A binder for this site on bacterial thioredoxin has to cover hydrophobic side chains, pair with an exposed strand edge, and accommodate both acidic and basic residues. Burying the hydrophobic patch is generally favorable, but polar groups that lose their water need new partners.

Target sequence: MSNEKIININMENFETEILSYNGAVMVDFWADWCGPCKSLAPTIDQIALELGNDMKVCKINVDENQSLAQQFRVMSIPTVVFFKNGEAVNRFVGVREKSEYLDTMKNL

Starting antibody Fv: VH: QVQLVQSGAEVKKPGASVKVSCKAFGYTFTYSRIHWVRQAPGQGLEWVGWIVLHFGRTRYAQKFQGRVTMTRDTSISTAYMELSRLRSDDTAVYYCARNSILLGGYVIDYWGQGTMVTVSS VL: DIQMTQSPSSVSASVGDRVTIACQASQSIKSFLNWYQQRPGKAPQLLIYKASTLESGVPSRFSGSGSGTDFTLTINSLQPEDFATYYCQQGVSTPVTFGGGTKLEIK

Structure prediction before any mutation:
Amino acid sequence: MSNEKIININMENFETEILSYNGAVMVDFWADWCGPCKSLAPTIDQIALELGNDMKVCKINVDENQSLAQQFRVMSIPTVVFFKNGEAVNRFVGVREKSEYLDTMKNL
Amino acid sequence: QVQLVQSGAEVKKPGASVKVSCKAFGYTFTYSRIHWVRQAPGQGLEWVGWIVLHFGRTRYAQKFQGRVTMTRDTSISTAYMELSRLRSDDTAVYYCARNSILLGGYVIDYWGQGTMVTVSS
Amino acid sequence: DIQMTQSPSSVSASVGDRVTIACQASQSIKSFLNWYQQRPGKAPQLLIYKASTLESGVPSRFSGSGSGTDFTLTINSLQPEDFATYYCQQGVSTPVTFGGGTKLEIK
């Protein structure tokens, strides 16, 4: 189920929502068949509600966005890529504790 | 295939300027940085700076600040480095090199062939 | 600025040997360490990024390990085409810095 604060990304909005955004963004790469992604989803929802309005949480479905996943060199999911001012600065491969995502976003 | 093609070798006198071009093929030019890295004969690699191609934002190594200008023309997928007030110790091969802004960190995955700049009196 | 120190500066080895090259950062760079191969007269080529991830097309005899400040590049079963100079590079901050290089000579 979707969180209204979470932005679903495709090629149409990728540049506007991520590359042209002047602030912190976390981008969750996922797919319906990914069990660990389903485990992480409630945590991503909580993070989206707890972060300030100037910080973004985005999701990219890799089955629907194979070209973007390739350009990010996402080799396994879940992967969360962190952006600051339109540039990727870090990524987590696999599920992490909620506090790791929050601390990363707040220290960007 | 990703490829970076640089302009030809240059011979310059001290005090002159040089402008090296770097044309990109085979990828979305604006989703990357171009790093400029030089290598004096028989020496290691020295970072000169980078330009973020989407925004035109630059960073230069301190020793080149005030002498280097990095620009790009996105319409022809080309990056440029201009180095002024040349000295003999600027003699080096100058490489342009690609870094995706989507990966995180400064990962340089493709390099141009290099441009030899020789500064001699 | 983050200084990168490579060792050894040169090594001679035979085809089939295992070679290990070390790289040390003056402060933690987490896993933001990349390895390059430069054959004589050629531009550098990316071998490994983020300490341990092989670039596409790089033979599996190359591997990387380490985090923080201490990193290692290993070449298993050395081949004649591996004659080159190898550089590490920190990718965490500007100025971007490289190690001094390790020249690998094949006997």

Every structure and every effect on binding described here comes from computation, not experiment. Numbering is sequential along each chain; H: and L: mark the antibody's heavy and light chains, and residues without a prefix belong to the target.

In the starting design, the first lead, H:Tyr31, H:Leu102 and H:Leu103 cover a largely helical patch around Phe14, Leu19 and Phe72. H:Ile101 pairs its backbone with the strand at Ala88. H:Arg33 and H:Arg57 form salt bridges to Glu87, as H:Asp109 and L:Glu55 do to Arg73.

Up, down or flat: how does predicted binding respond to changing H:serine 100 to leucine, H:glycine 104 to valine and L:lysine 50 to glutamine?

Result: Down. H:Val104 settles against Ala88, Val89 and Asn90, and H:His54 gains contact with Glu15, but H:Leu100 only grazes the target and H:Val52, H:Ile101 and H:Leu103 each lose some packing. L:Gln50 gives up a faint contact with Arg91. The added bulk may disturb neighboring residues.

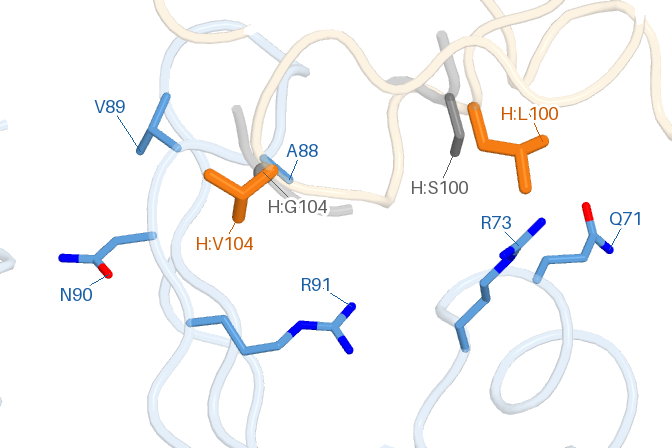
H:glycine 104 to valine and H:serine 100 to leucine near Gln71, Arg73 and Val89, with old side chains gray, new ones orange and target residues blue. The close-ups each come from a single predicted structure, whose polar contacts are dashed; a bond that most other predictions lack is treated as absent in the text.

Which way does predicted affinity move with H:tyrosine 31 to isoleucine and H:isoleucine 101 to serine?

Result: Sharply downward. The variant has no reliable modelled placement. In the current lead, the tyrosine touches Phe14, Leu19 and Gln71 and hydrogen-bonds to Glu15, while the isoleucine rests against Glu87. Either smaller replacement could leave a gap.

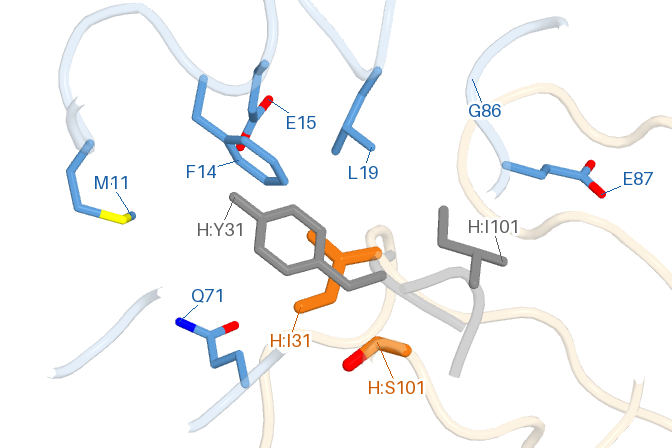
H:tyrosine 31 to isoleucine and H:isoleucine 101 to serine, overlaid on the earlier pose near Phe14, Glu15 and Glu87.

Is a variant with H:phenylalanine 55 to threonine, H:glycine 104 to proline and L:glutamate 55 to histidine worth synthesizing for tighter binding?

Result: No, it is predicted to bind far worse. The changes remove a ring lying against Gly86 and a salt bridge to Arg73, and constrain the CDR-H3 backbone. Without a trustworthy pose, their effects cannot be separated.

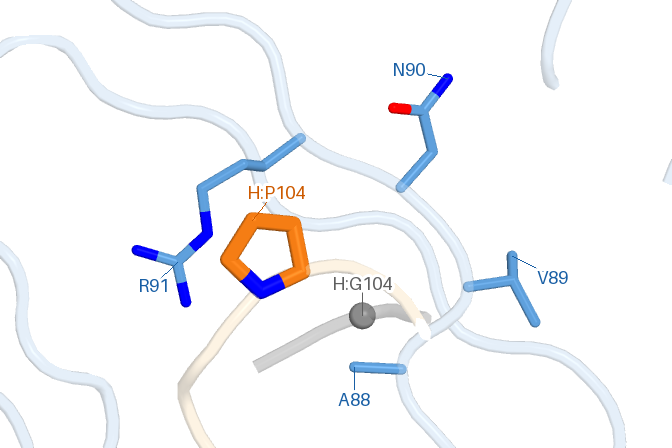
H:glycine 104 to proline, placed on the earlier pose beside Ala88, Val89, Asn90 and Arg91.

Is binding preserved with H:arginine 57 to tyrosine and H:serine 100 to histidine?

Result: No, computed binding is greatly reduced. Tyrosine cannot replace the arginine's charge at Glu87, and histidine adds a ring where serine only brushes Gln71. Lost attraction or crowding could be responsible, but the variant's placement is uncertain.

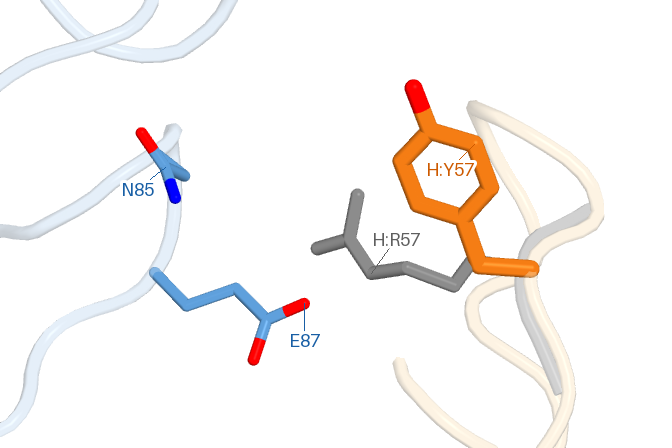
H:arginine 57 to tyrosine, superimposed on the earlier pose near Asn85 and Glu87.

Does changing H:tyrosine 31 to isoleucine and H:leucine 102 to phenylalanine cost any binding?

Result: Yes, the predicted loss is large. No dependable complex emerges. The tyrosine's ring and hydroxyl are again missing, and a rigid phenyl group may fit poorly where leucine nestles among Gln71, Phe72 and Phe83.

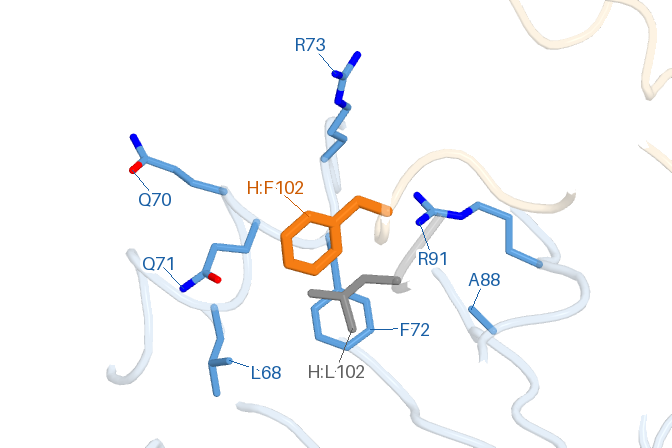
H:leucine 102 to phenylalanine, overlaid on the earlier pose near Gln71, Phe72 and Arg91.

Would dropping the variant with H:tyrosine 31 to glutamate, H:isoleucine 101 to phenylalanine and H:leucine 103 to tryptophan mean missing a better binder?

Result: No, drop it; predicted binding declines steeply. With no settled pose, the reasons are inferences: glutamate would face the like charge of Glu15, and larger rings would have to fit where aliphatic side chains meet Glu87, Phe72 and Arg73.

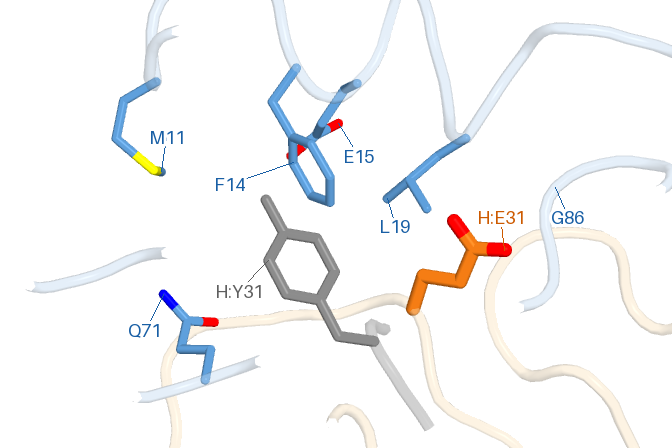
H:tyrosine 31 to glutamate, placed on the earlier pose beside Phe14, Glu15 and Leu19.

Is modelled binding up, down or flat with H:tyrosine 31 to threonine, H:valine 52 to asparagine and L:phenylalanine 32 to tyrosine?

Result: Far down. The variant cannot be placed reliably. Threonine is probably too short to span the tyrosine's patch, though the other changes also alter residues at the interface: the valine lies against Glu87, and the phenylalanine skims Val89 and Asn90.

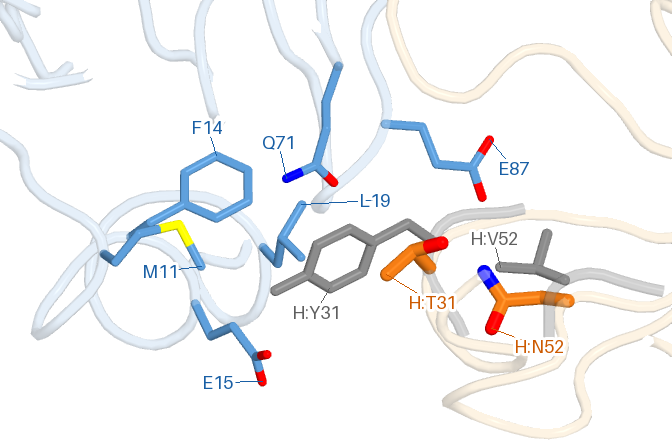
H:tyrosine 31 to threonine and H:valine 52 to asparagine, overlaid on the earlier pose near Glu15, Leu19 and Glu87.

In which direction does computed affinity go with H:tyrosine 31 to threonine and H:glycine 104 to proline?

Result: Downward, by a wide margin. The pose is again unresolved, so proline's fit beside the strand is unknown. Every variant lacking H:Tyr31 fares badly, which suggests that its packing and hydrogen bond matter, although none changes it alone.

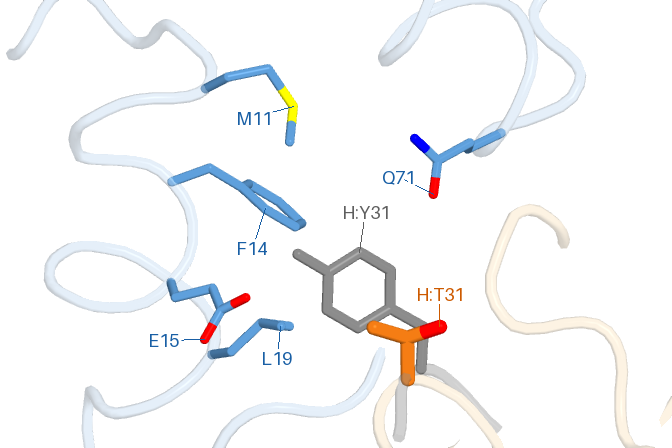
H:tyrosine 31 to threonine, superimposed on the earlier pose near Phe14, Glu15, Leu19 and Gln71.

If tighter binding is the goal, is H:arginine 98 to aspartate with H:glycine 104 to proline worth making?

Result: Yes, likely so; predicted binding improves, and this becomes the current lead. Aspartate makes no lasting contact but removes a positive charge near Arg73. Proline lies against Ala88, Val89 and Asn90, which glycine hardly reaches. Reduced repulsion, added packing or a stiffer loop may outweigh two losses, H:Val52's contact with Glu87 and H:Leu102's backbone hydrogen bond to Arg91. The earlier proline variants show that this residue does not ensure a gain.

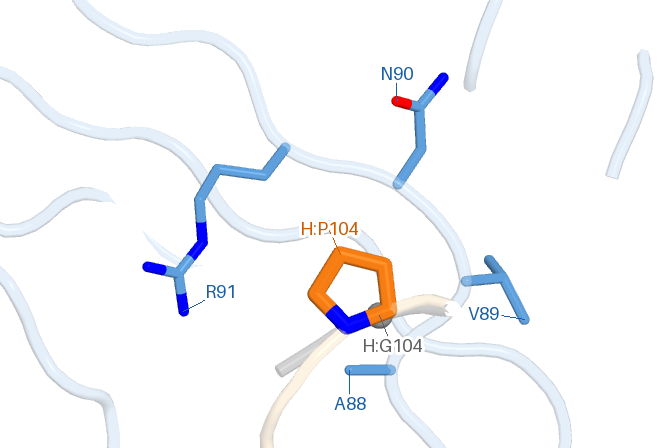
H:glycine 104 to proline beside Ala88, Val89, Asn90 and Arg91.

Does binding survive changing H:arginine 33 to tyrosine and H:arginine 57 to glycine?

Result: No, it is predicted to fall drastically. Both salt-bridge partners of Glu87 disappear, and no credible pose remains. That carboxylate probably needs at least one positive neighbor.

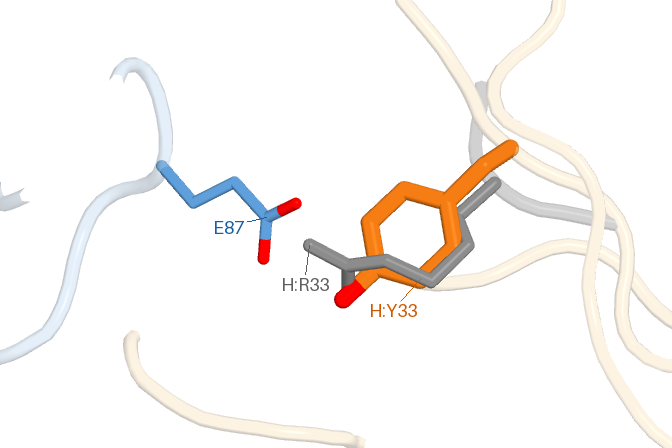
H:arginine 33 to tyrosine, placed on the earlier pose beside Glu87.

Does H:valine 52 to asparagine cost anything on its own?

Result: No, it gains predicted binding and joins the current lead. Valine by now scarcely reaches Glu87, whereas the asparagine amide donates a hydrogen bond to it. A polar partner seems to suit the carboxylate enough to offset H:Leu103 losing contact with Phe72. The earlier setback involving this asparagine probably reflects the changes that accompany it there.

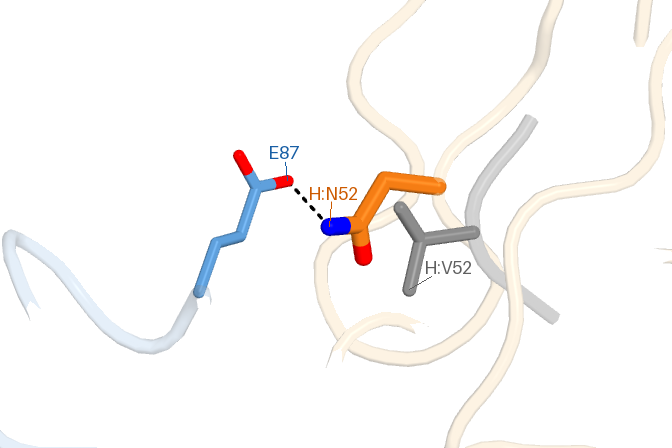
H:valine 52 to asparagine next to Glu87.

Would leaving out the variant with H:phenylalanine 55 to serine, H:isoleucine 108 to leucine and L:lysine 30 to glycine mean overlooking a better binder?

Result: Yes, keep it; modelled binding is better, and all three changes enter the current lead. The phenylalanine has only glancing contacts with Leu19, Ser20, Asn85 and Gly86 at this stage, and serine holds none. The other two positions have no stable contact before or after. H:Leu103 regains Phe72, but otherwise the contacts leave the gain unexplained.

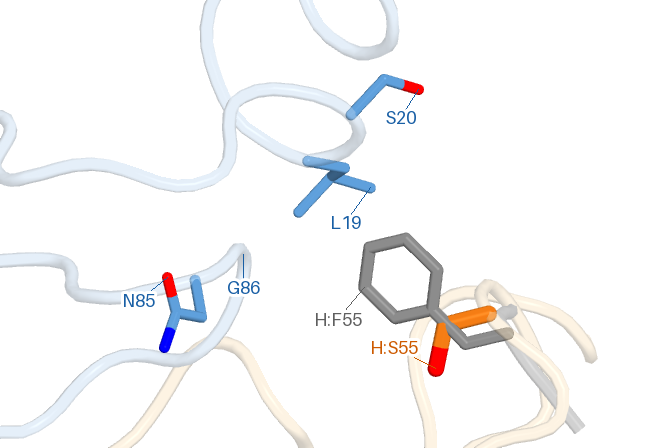
H:phenylalanine 55 to serine near Leu19, Ser20, Asn85 and Gly86.

Up, down or flat: what does H:histidine 54 to phenylalanine do to predicted binding?

Result: Flat, so the current lead stays. Phenylalanine keeps histidine's contact with Leu19 and adds Glu15, while H:Ile101 loses its packing against Glu87. The two effects may cancel.

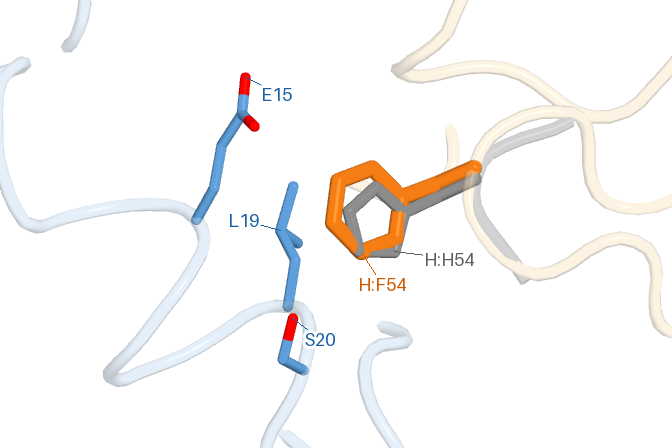
H:histidine 54 to phenylalanine beside Glu15, Leu19 and Ser20.

Where does expected affinity move with H:arginine 57 to glutamine, H:isoleucine 101 to phenylalanine and H:leucine 102 to isoleucine?

Result: Steeply downward. Glutamine removes a charge at Glu87, phenylalanine enlarges the strand-pairing residue, and isoleucine branches closer to the backbone where leucine fits among Phe14, Gln71, Phe72 and Phe83. Any could contribute, and the pose is too uncertain to tell.

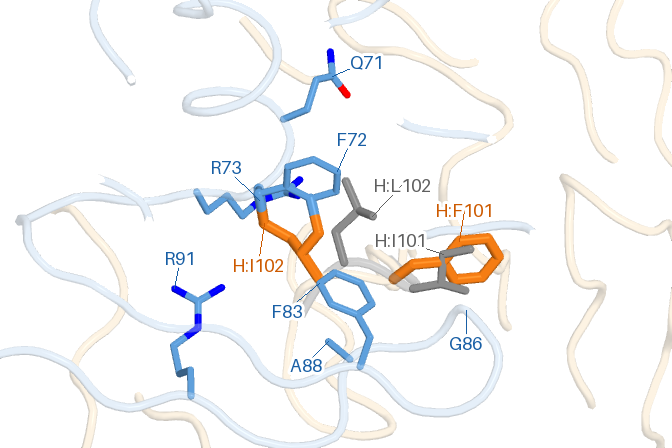
H:leucine 102 to isoleucine and H:isoleucine 101 to phenylalanine near Phe72, Phe83 and Ala88.

Is L:tyrosine 49 to histidine worth synthesizing for tighter binding?

Result: Probably not; predicted binding looks unchanged, and the tyrosine stays. This framework residue only brushes Arg73, and histidine makes no persistent contact. The H:Arg57 salt bridge to Glu87 also lapses, suggesting that the glutamate's other partners can compensate.

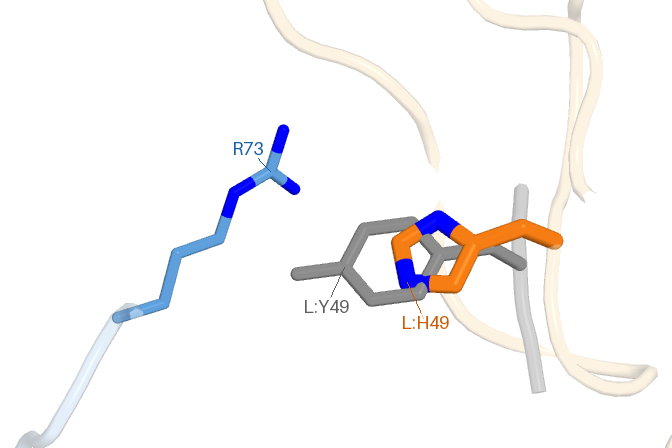
L:tyrosine 49 to histidine near Arg73.

Is binding preserved with H:isoleucine 101 to asparagine?

Result: No, modelled binding is much reduced. The antibody shifts, and this position loses both its packing against Glu87 and its backbone hydrogen bond with Ala88. H:Tyr31's bond to Glu15 and H:Pro104's contact with Arg91 go too. Asparagine has the same backbone groups, so the branched, hydrophobic side chain probably helps hold them against the strand.

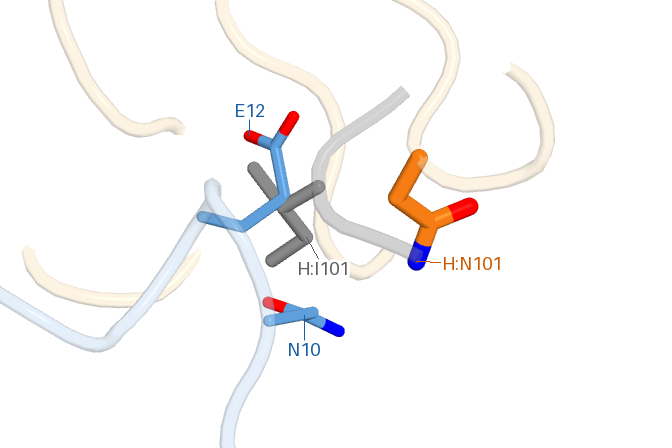
H:isoleucine 101 to asparagine near Asn10 and Glu12, with the earlier binder overlaid on the new pose.

Is there any binding cost to changing H:histidine 54 to tyrosine?

Result: No cost; predicted binding holds about level, and the current lead is unchanged. Tyrosine keeps the Leu19 contact, reaches Glu15 and hydrogen-bonds to Ser20. As with phenylalanine, extra contact brings no clear benefit, perhaps because it merely replaces interactions with water.

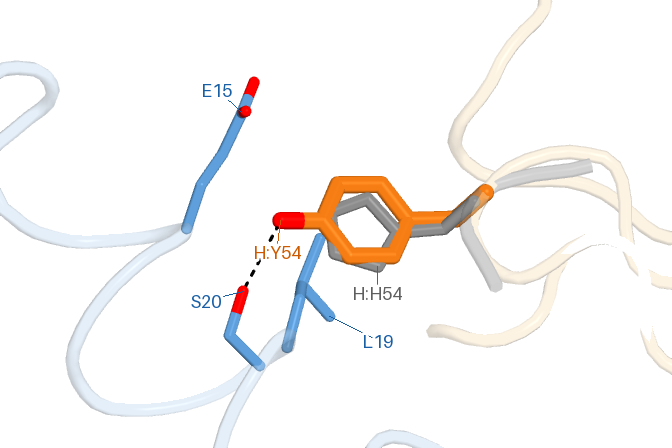
H:histidine 54 to tyrosine beside Glu15, Leu19 and Ser20.

Would dropping H:leucine 102 to valine from the panel mean missing a better binder?

Result: No, drop it; computed binding declines. The shorter valine still meets Phe72 and Phe83 but no longer reaches Phe14 or Gln71. H:Tyr31's hydrogen bond and H:Arg57's salt bridge are also lost, so underfilling this patch may loosen the wider interface.

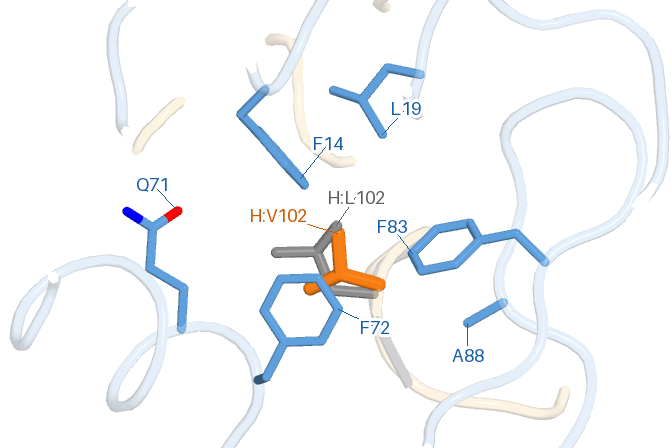
H:leucine 102 to valine among Phe14, Gln71, Phe72 and Phe83.

The best design overall carries H:valine 52 to asparagine, H:phenylalanine 55 to serine, H:arginine 98 to aspartate, H:glycine 104 to proline, H:isoleucine 108 to leucine and L:lysine 30 to glycine. It is predicted to bind far better than the start, with a confidently modelled interface.

Final sequence: VH: QVQLVQSGAEVKKPGASVKVSCKAFGYTFTYSRIHWVRQAPGQGLEWVGWINLHSGRTRYAQKFQGRVTMTRDTSISTAYMELSRLRSDDTAVYYCADNSILLPGYVLDYWGQGTMVTVSS VL: DIQMTQSPSSVSASVGDRVTIACQASQSIGSFLNWYQQRPGKAPQLLIYKASTLESGVPSRFSGSGSGTDFTLTINSLQPEDFATYYCQQGVSTPVTFGGGTKLEIK

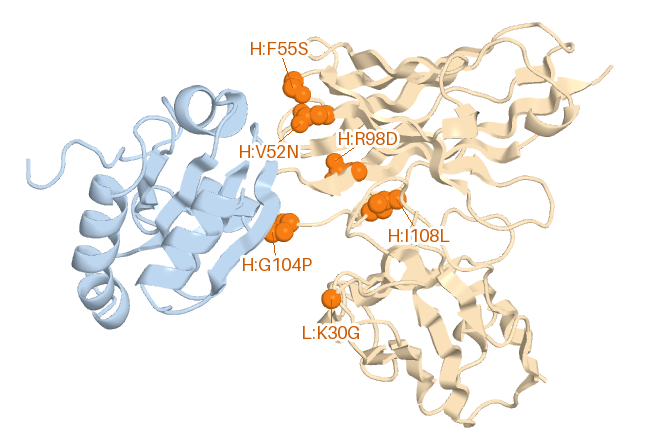
The whole final complex, with the target pale blue, the binder pale orange and side chains that differ from the start as orange spheres.

What does this target want from a binder?

The predictions favor a hydrophobic CDR-H3 tip, with isoleucine at H:101 to pair with the strand and leucine at H:102 to reach across Phe14, Phe72 and Phe83. Single changes support both. They also favor H:Tyr31 across the helical patch, H:Leu103 beside Phe72 and H:Pro104 against the strand, though that evidence comes from combined changes.

Around this core, they favor complementary polar groups: H:Arg33, H:Arg57 and the hydrogen-bond donor H:Asn52 at Glu87, and acidic H:Asp109 at Arg73, with no competing positive charge at H:98. Histidine, phenylalanine and tyrosine serve about equally at H:54, and H:55 needs no ring.

The predictions argue against a small polar residue at H:101, a shorter one at H:102, replacing H:Tyr31 with a nonaromatic residue, or removing both arginines from Glu87. Larger side chains at H:100 through H:103 also warrant caution, since they appear only in combinations predicted to bind worse.